Side-chain swaps in a minibinder against a bacterial nucleotidyltransferase domain

The target is a bacterial protein containing a nucleotidyltransferase domain. Its site combines helix, strand and loop residues, with charged groups bordering a hydrophobic surface.

Target sequence: MTREEAIAEAVKLLSQAATPKSIILFGSHARGEAGEESDVDLLVVETSVSDAIAEMVRLRRLLSALRVPVDILVVSEDSFRYWSDTPGNVLYEAAIEGKVLYEAP

Starting binder, 75 residues: PPYDFLGMSAEELRARLPEMPEYLRKAVEGVLRGELDPDSEEMRAYAQQWRIAGGDPRAFRREMRRVKREAEAQQ

The predicted pose of the binder on its target:
Amino acid sequence: MTREEAIAEAVKLLSQAATPKSIILFGSHARGEAGEESDVDLLVVETSVSDAIAEMVRLRRLLSALRVPVDILVVSEDSFRYWSDTPGNVLYEAAIEGKVLYEAP
Amino acid sequence: PPYDFLGMSAEELRARLPEMPEYLRKAVEGVLRGELDPDSEEMRAYAQQWRIAGGDPRAFRREMRRVKREAEAQQ
């Protein structure tokens, strides 16, 4: 399974297990700077988030069968909107350099 | 920017827990009490919250390991 195939499968699993508004690839893979050992960074934007820590743990466990290390960030739509215009944080990075891999209809 | 807890002693961290954002308070408190492993999946998620605030998640986990060692040495 290639990295691209693993990323596609991860997005499919996340869209089925959660109700994301969008899923955004960011970090080194989005910049085209990823090495063979680079983690895949996925931002999952949900309408609302009651416990981001528990959600990130839950979603990352769903991806454990994929042989590719994936980091999951979960944010609310409001939090993404608030921080995506402020330089110096990962949500701004995702907004500027990220690749949208899934968007809800 | 993230709440600057880096480099604080265990004693200072305990004193400042009430000022911390909830996620950071839970993580620091869990490590100080020996209830949260800095290498756990839960800690990885806390490090991502720190990253959202603008912090380096590797520095976060490295700092939590230091805090754990300091807390254990005081026992």
């Amino acid at each position: 399974m290639t990295r691209e195939e693993a990323i596609a499968e991860a997005v499919k699993l996340l869209s089925q297990a959660a109700t994301p508004k969008s899923i955004i690839l960011f970090g080194s893979h989005a910049r085209g700077e990823a090495g063979e050992e680079s983690d895949v960074d996925l931002l999952v934007v949900e309408t609302s988030v009651s416990d981001a820590i528990a959600e990130m743990v839950r979603l990352r466990r769903l991806l454990s069968a994929l042989r590719v290390p994936v980091d999951i960030l979960v944010v609310s739509e409001d939090s993404f909107r608030y921080w995506s215009d402020t330089p110096g944080n990962v949500l701004y990075e995702a907004a500027i350099e990220g690749k949208v891999l899934y968007e809800a209809p | 920017p993230p709440y600057d807890f880096l480099g604080m002693s265990a004693e200072e961290l305990r004193a400042r827990l009430p000022e911390m954002p909830e996620y950071l308070r839970k993580a620091v408190e869990g490590v100080l009490r020996g209830e949260l492993d800095p290498d756990s999946e839960e800690m990885r998620a806390y490090a991502q919250q720190w990253r959202i605030a603008g912090g380096d998640p590797r520095a976060f986990r490295r700092e939590m390991r230091r805090v754990k060692r300091e807390a254990e040495a005081q026992q």

All structures and binding effects described here are computed, and none has been tested experimentally. Each step makes swaps in the template, the best binder so far, and is judged against it. Residues belong to the binder unless marked as the target's.

The starting binder engages through its third helix. Glu41 and Arg44 form salt bridges, Ala45, Tyr46 and Gln49 rest on target Ile53, and Gln48 and Ile52 meet target Leu73. Arg51 lies against target Phe26 and Val90 while pairing with target Asp41.

1. Following Glu41 to Trp, Arg51 to Ser and Gly54 to Ala, predicted affinity decreases sharply. Trp41 lies against target Arg60 but cannot keep the salt bridge. Ser51 loses target Phe26 and Asp41 and only grazes target Val90, while position 54 stays marginal. The lost charge pairs probably outweigh a new contact between Ile52 and target Trp83.

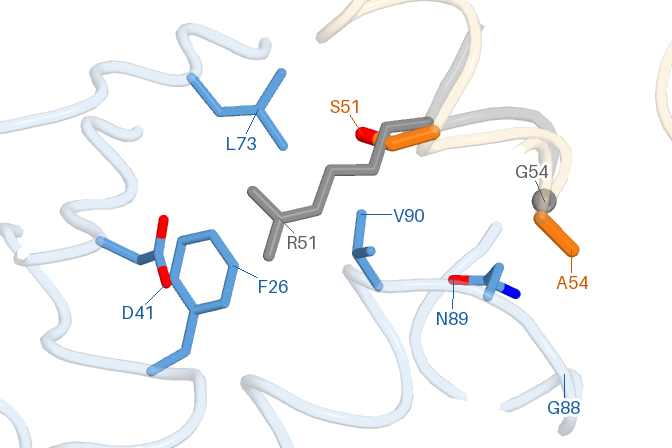
Arg51 to Ser and Gly54 to Ala near target Phe26, Asp41, Gly88 and Val90, with old side chains gray, new ones orange and target residues blue. Here and below, any dashes link polar atoms that lie close in one sampled model; the discussion ignores those that don't recur across predictions.

2. Given Glu42 to Leu, Ala53 to Asp and Asp56 to Asn, the variant is expected to surpass the template. Position 42 only brushes target Ile53 and Val57 before and after, and the other two make no lasting contact. Leucine may suit those hydrophobic neighbors better, but the contacts do not explain the gain; Arg44 even loses its salt bridge to target Asp71. This variant becomes the template.

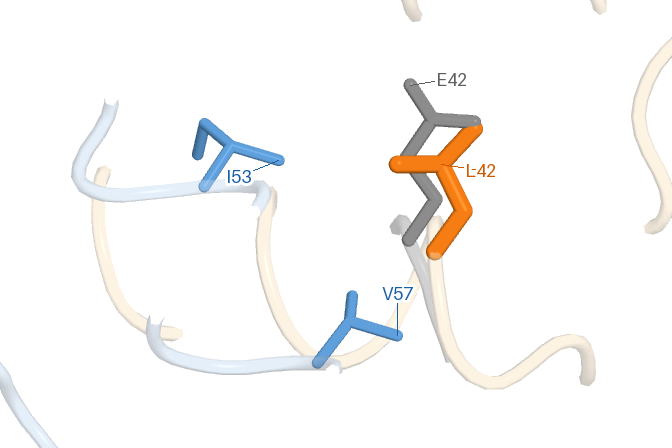
Glu42 to Leu beside target Ile53 and Val57.

3. Carrying Gln48 to Phe and Arg51 to Lys, the binder is predicted to bind much less readily. No reliable bound arrangement emerges. Gln48 had rested on target Asp71 and Leu73, where a ring may be too bulky. Lysine keeps the charge at 51 but lacks arginine's flat guanidinium group, which may matter against target Phe26.

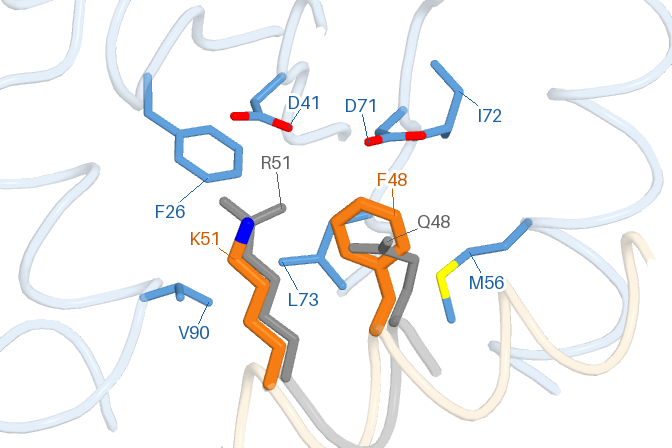
Gln48 to Phe and Arg51 to Lys near target Phe26, Asp41, Asp71 and Leu73.

4. With Leu42 to Met, Arg51 to Lys and Ile52 to Ala applied, modeled binding is greatly reduced. The binder's placement is again uncertain. Besides the change at 51, alanine removes most of the side chain that covered target Leu73, plausibly leaving a gap.

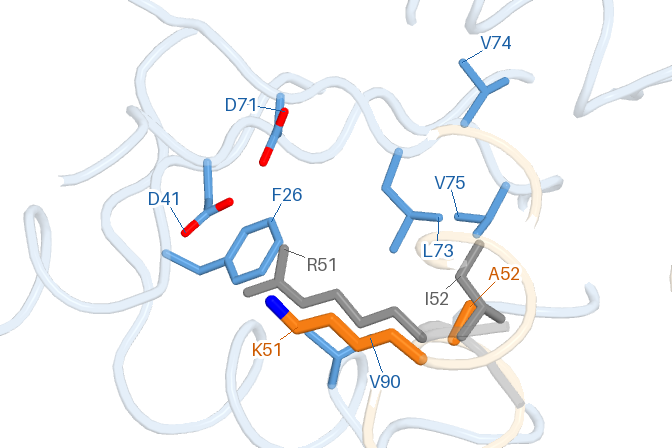
Arg51 to Lys and Ile52 to Ala near target Phe26, Asp41, Leu73 and Val90.

5. After Pro2 to Ala and Glu41 to Asp, computed affinity is improved. Glu41 paired with target Arg60 alone, whereas the shorter Asp41 pairs with both target Arg60 and Arg61 and also lies against the latter. Arg44 regains its packing on target Arg60, and Ile52 reaches target Val90. Position 2 stays off the interface, so Asp41 is the likelier cause, though it is not tested alone. Both swaps enter the template.

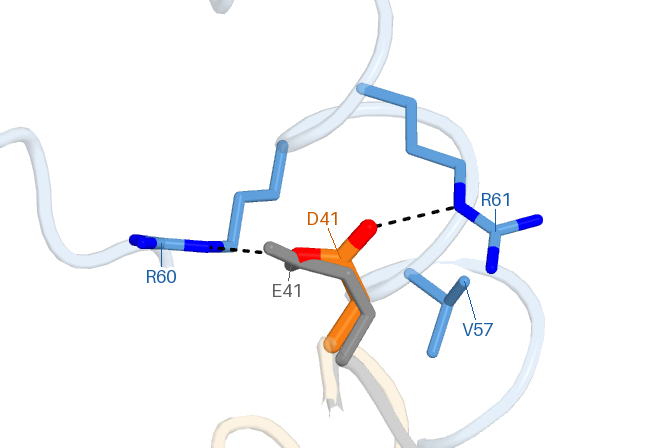
Glu41 to Asp beside target Val57, Arg60 and Arg61.

6. Once Asp4 to Asn, Glu11 to Asp and Arg61 to Met are in the binder's sequence, affinity is predicted to be about the same. None of these positions holds a persistent contact with the target, before or after, and small packing gains and losses elsewhere appear to cancel. The template is retained.

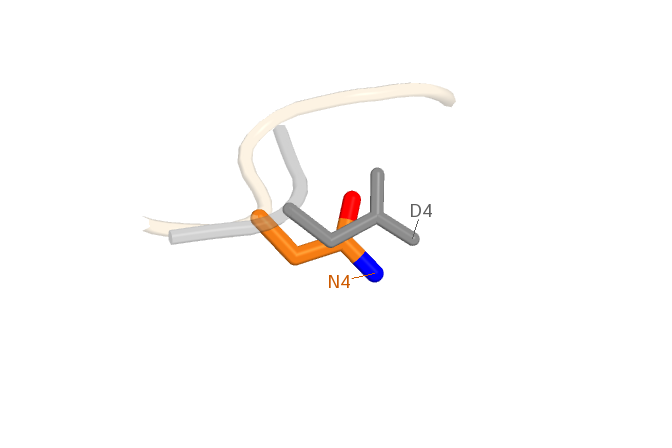
Asp4 to Asn, with no target residue close enough to be drawn.

7. Following Leu42 to Tyr, Ala45 to Tyr and Gln49 to Phe, modeled affinity drops steeply. The variant has no well-defined position on the target. All three original residues lie on or near target Ile53, and three aromatic rings probably crowd a surface that alanine approaches closely.

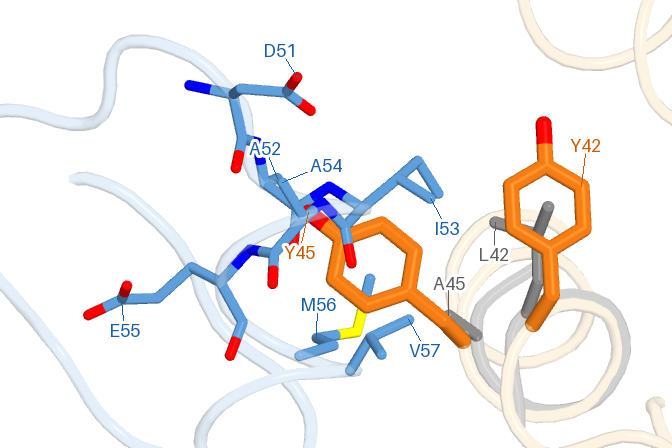
Ala45 to Tyr and Leu42 to Tyr, laid onto the earlier design's pose, near target Ile53, Met56 and Val57.

8. Given Asp41 to Glu and Ala45 to Lys, the variant is expected to fall far short of the template. No credible complex is obtained. Earlier templates docked with Glu41, so suspicion falls mainly on Lys45, which puts a long, charged chain where a methyl group met target Ile53.

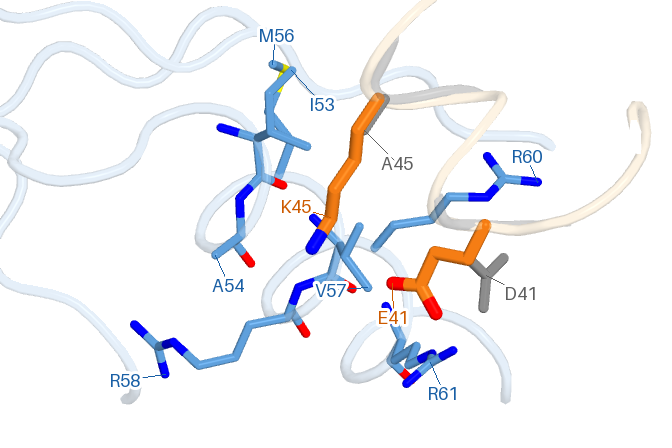
Asp41 to Glu and Ala45 to Lys, laid onto the earlier design's pose, near target Ile53, Arg60 and Arg61.

9. Bearing Leu42 to Gln, Arg44 to Tyr and Gln48 to His, the binder is computed to bind far less readily. Tyr44 keeps the packing on target Arg60, removes the like-charge pairing with it and hydrogen-bonds to the backbone of target Ile72. Gln42 and His48 keep their predecessors' partners, while Arg51 loses target Val90. These modest changes do not account for so large a decline.

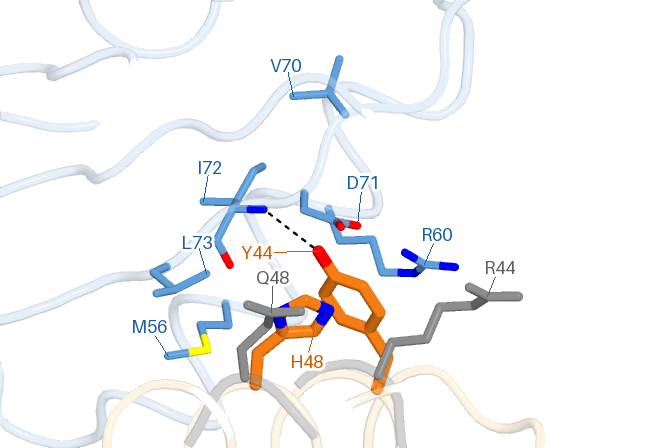
Gln48 to His and Arg44 to Tyr near target Arg60, Asp71, Ile72 and Leu73.

10. With Arg44 to Asp, Arg51 to Lys and Ile52 to Lys applied, predicted binding is severely weakened. The model cannot place the binder with confidence. Although Asp44 could in principle complement target Arg60, Lys52 brings a charge to the spot where isoleucine packed against target Leu73 and Val90, which is likely costly.

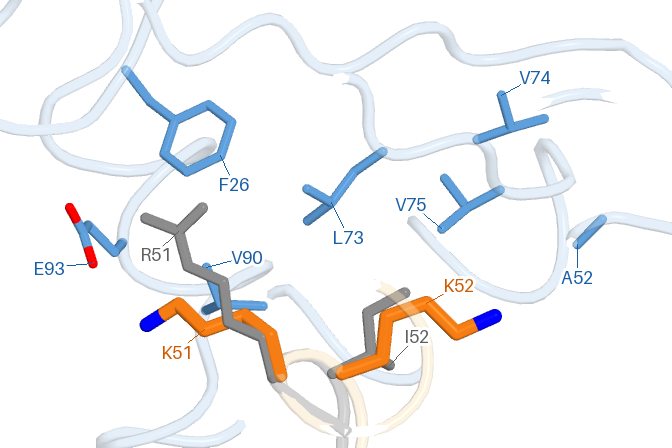
Ile52 to Lys and Arg51 to Lys, laid onto the earlier design's pose, near target Phe26, Leu73 and Val90.

11. After Arg51 to Tyr and Ile52 to Thr, expected affinity is much reduced. No dependable binding geometry results. Tyrosine cannot form the salt bridge to target Asp41, and threonine, though branched like isoleucine, offers less hydrophobic surface to target Leu73 and Val90.

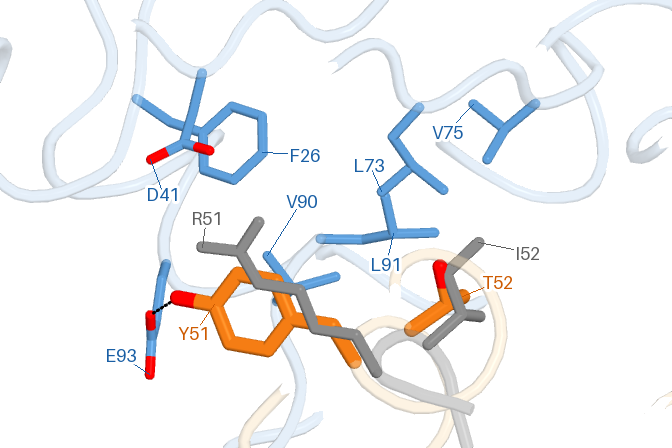
Arg51 to Tyr and Ile52 to Thr near target Phe26, Asp41, Leu73 and Val90.

12. Once Leu42 to Thr, Arg44 to Glu and Arg51 to Lys are in the sequence, affinity is predicted to be far lower. Docking is unresolved. Glu44 would relieve repulsion from target Arg60 but might create it with target Asp71. Lys51 now recurs with several different companion swaps and the same result, suggesting that positive charge alone is insufficient there.

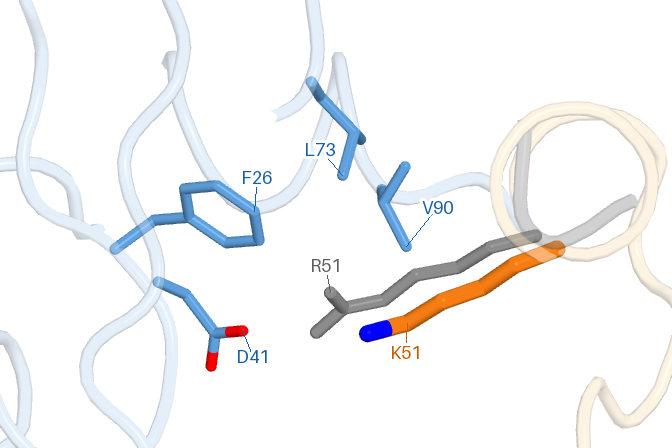
Arg51 to Lys beside target Phe26, Asp41, Leu73 and Val90.

13. Following Arg44 to Trp and Ala45 to Leu, computed affinity falls heavily. The complex is not reliably modeled. Both swaps add bulk where the helix meets target Arg60 and Ile53. Leucine matches Ile53 in hydrophobicity, so any penalty at 45 more likely reflects size.

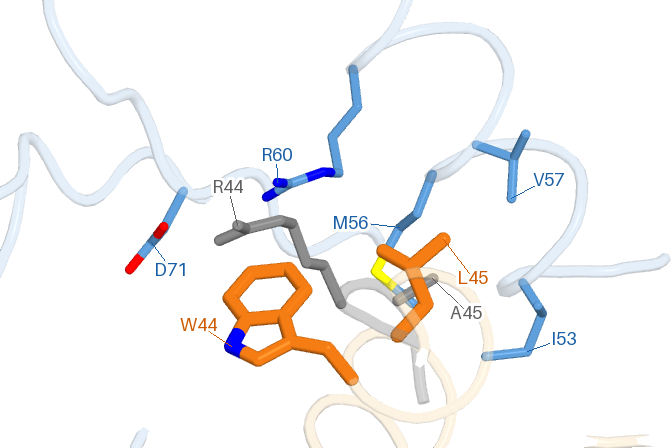
Ala45 to Leu and Arg44 to Trp near target Ile53, Met56, Arg60 and Asp71.

14. Given Ile52 to Leu and Glu63 to Gln, the variant is expected roughly to equal the template. Leu52 keeps target Leu73 and gains target Val75 and Leu91, but gives up target Val90 and a backbone hydrogen bond to target Asn89. Position 63 is away from the interface. The hydrophobic patch seems to accept either isomer, and the template stays as it is.

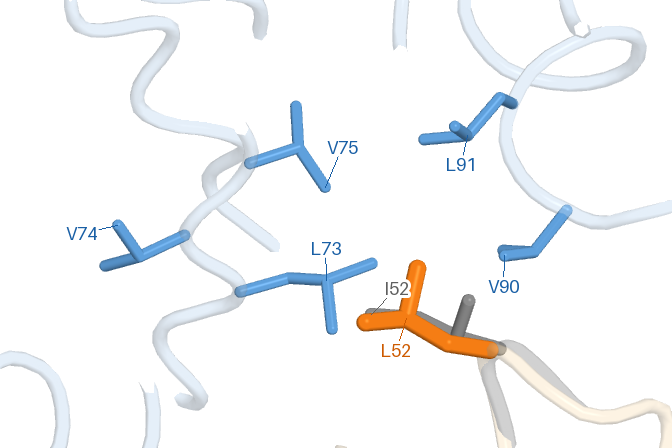
Ile52 to Leu among target Leu73, Val75, Val90 and Leu91.

15. Carrying Leu42 to Phe and Arg51 to Val, the binder is predicted to engage the target much less readily. No convincing placement is found. Valine is short and uncharged, so it cannot pair with target Asp41 and probably falls short of target Phe26. The ring at the previously marginal position 42 may also contribute.

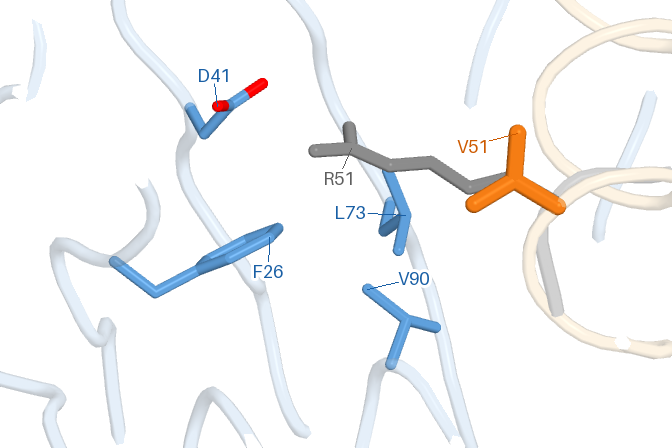
Arg51 to Val, laid onto the earlier design's pose, near target Phe26, Asp41 and Val90.

16. With Leu42 to Phe and Ile52 to Phe applied, modeled binding is strongly diminished. The bound orientation remains uncertain. Phe52 may be too large or rigid for the patch at target Leu73 and Val90, but Phe42 is shared with step 15 and could equally be responsible.

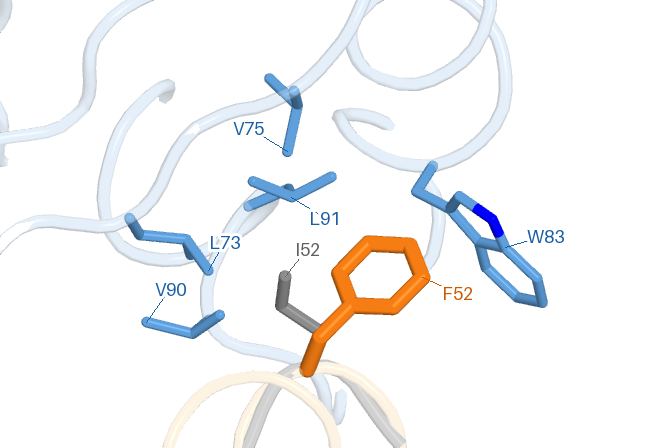
Ile52 to Phe near target Leu73, Val75, Trp83 and Val90.

17. After Arg44 to Ser, Ala45 to Glu and Tyr46 to Asn, predicted affinity is greatly reduced. The binder adopts a different pose. Ser44 has no stable partner, while Glu45 moves to target Val75 and Ser79, and Asn46 to target Trp83. Positions 45 and 46 both leave target Ile53, suggesting that their polar replacements no longer hold the helix there.

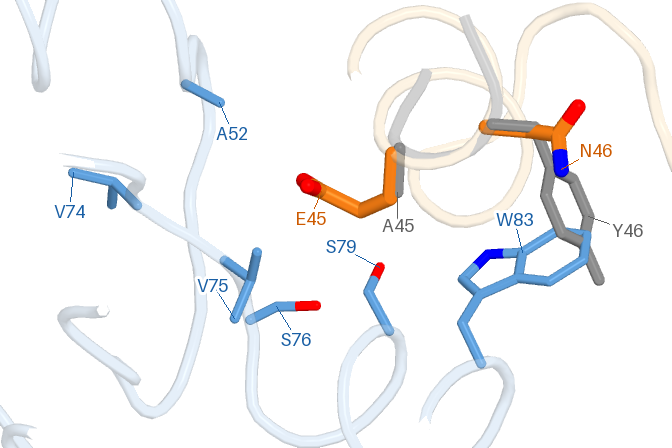
Ala45 to Glu and Tyr46 to Asn, with the old binder laid onto the new pose, near target Val75, Ser79 and Trp83.

The best design overall is the step 5 variant, which has a confidently modeled interface and is predicted to bind better than the start. It carries Pro2 to Ala, Glu41 to Asp, Glu42 to Leu, Ala53 to Asp and Asp56 to Asn.

Final sequence: PAYDFLGMSAEELRARLPEMPEYLRKAVEGVLRGELDPDSDLMRAYAQQWRIDGGNPRAFRREMRRVKREAEAQQ

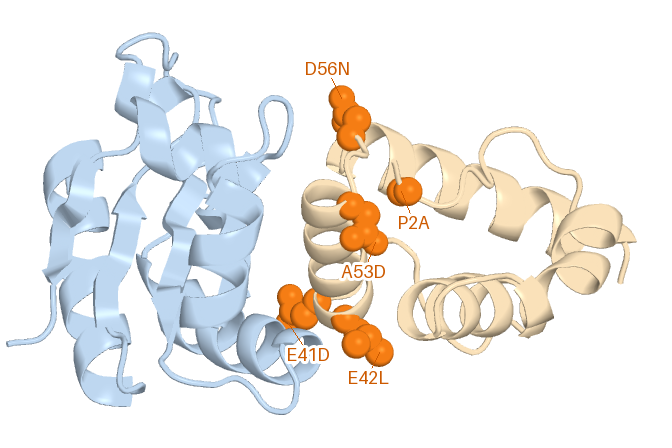
The whole final complex, with the target pale blue, the binder pale orange and side chains that differ from the start as orange spheres.

Because every step combines swaps, single-position preferences are inferences. The predictions favor a helix with a charged anchor toward each end: a short acid at 41 for target Arg60 and Arg61, and arginine at 51 for target Phe26, Val90 and Asp41. Position 52 is best served by isoleucine or leucine on target Leu73. Around target Ile53, the models favor a small Ala45 flanked by Tyr46 and Gln49, with Leu42 at the margin. Arg44 and Gln48 are worth keeping, even though Arg44 lies near a like charge. The changes to avoid are replacing Arg51, even with lysine, putting bulk or charge at 45, making 52 small or polar, and crowding this helix face with additional aromatic rings.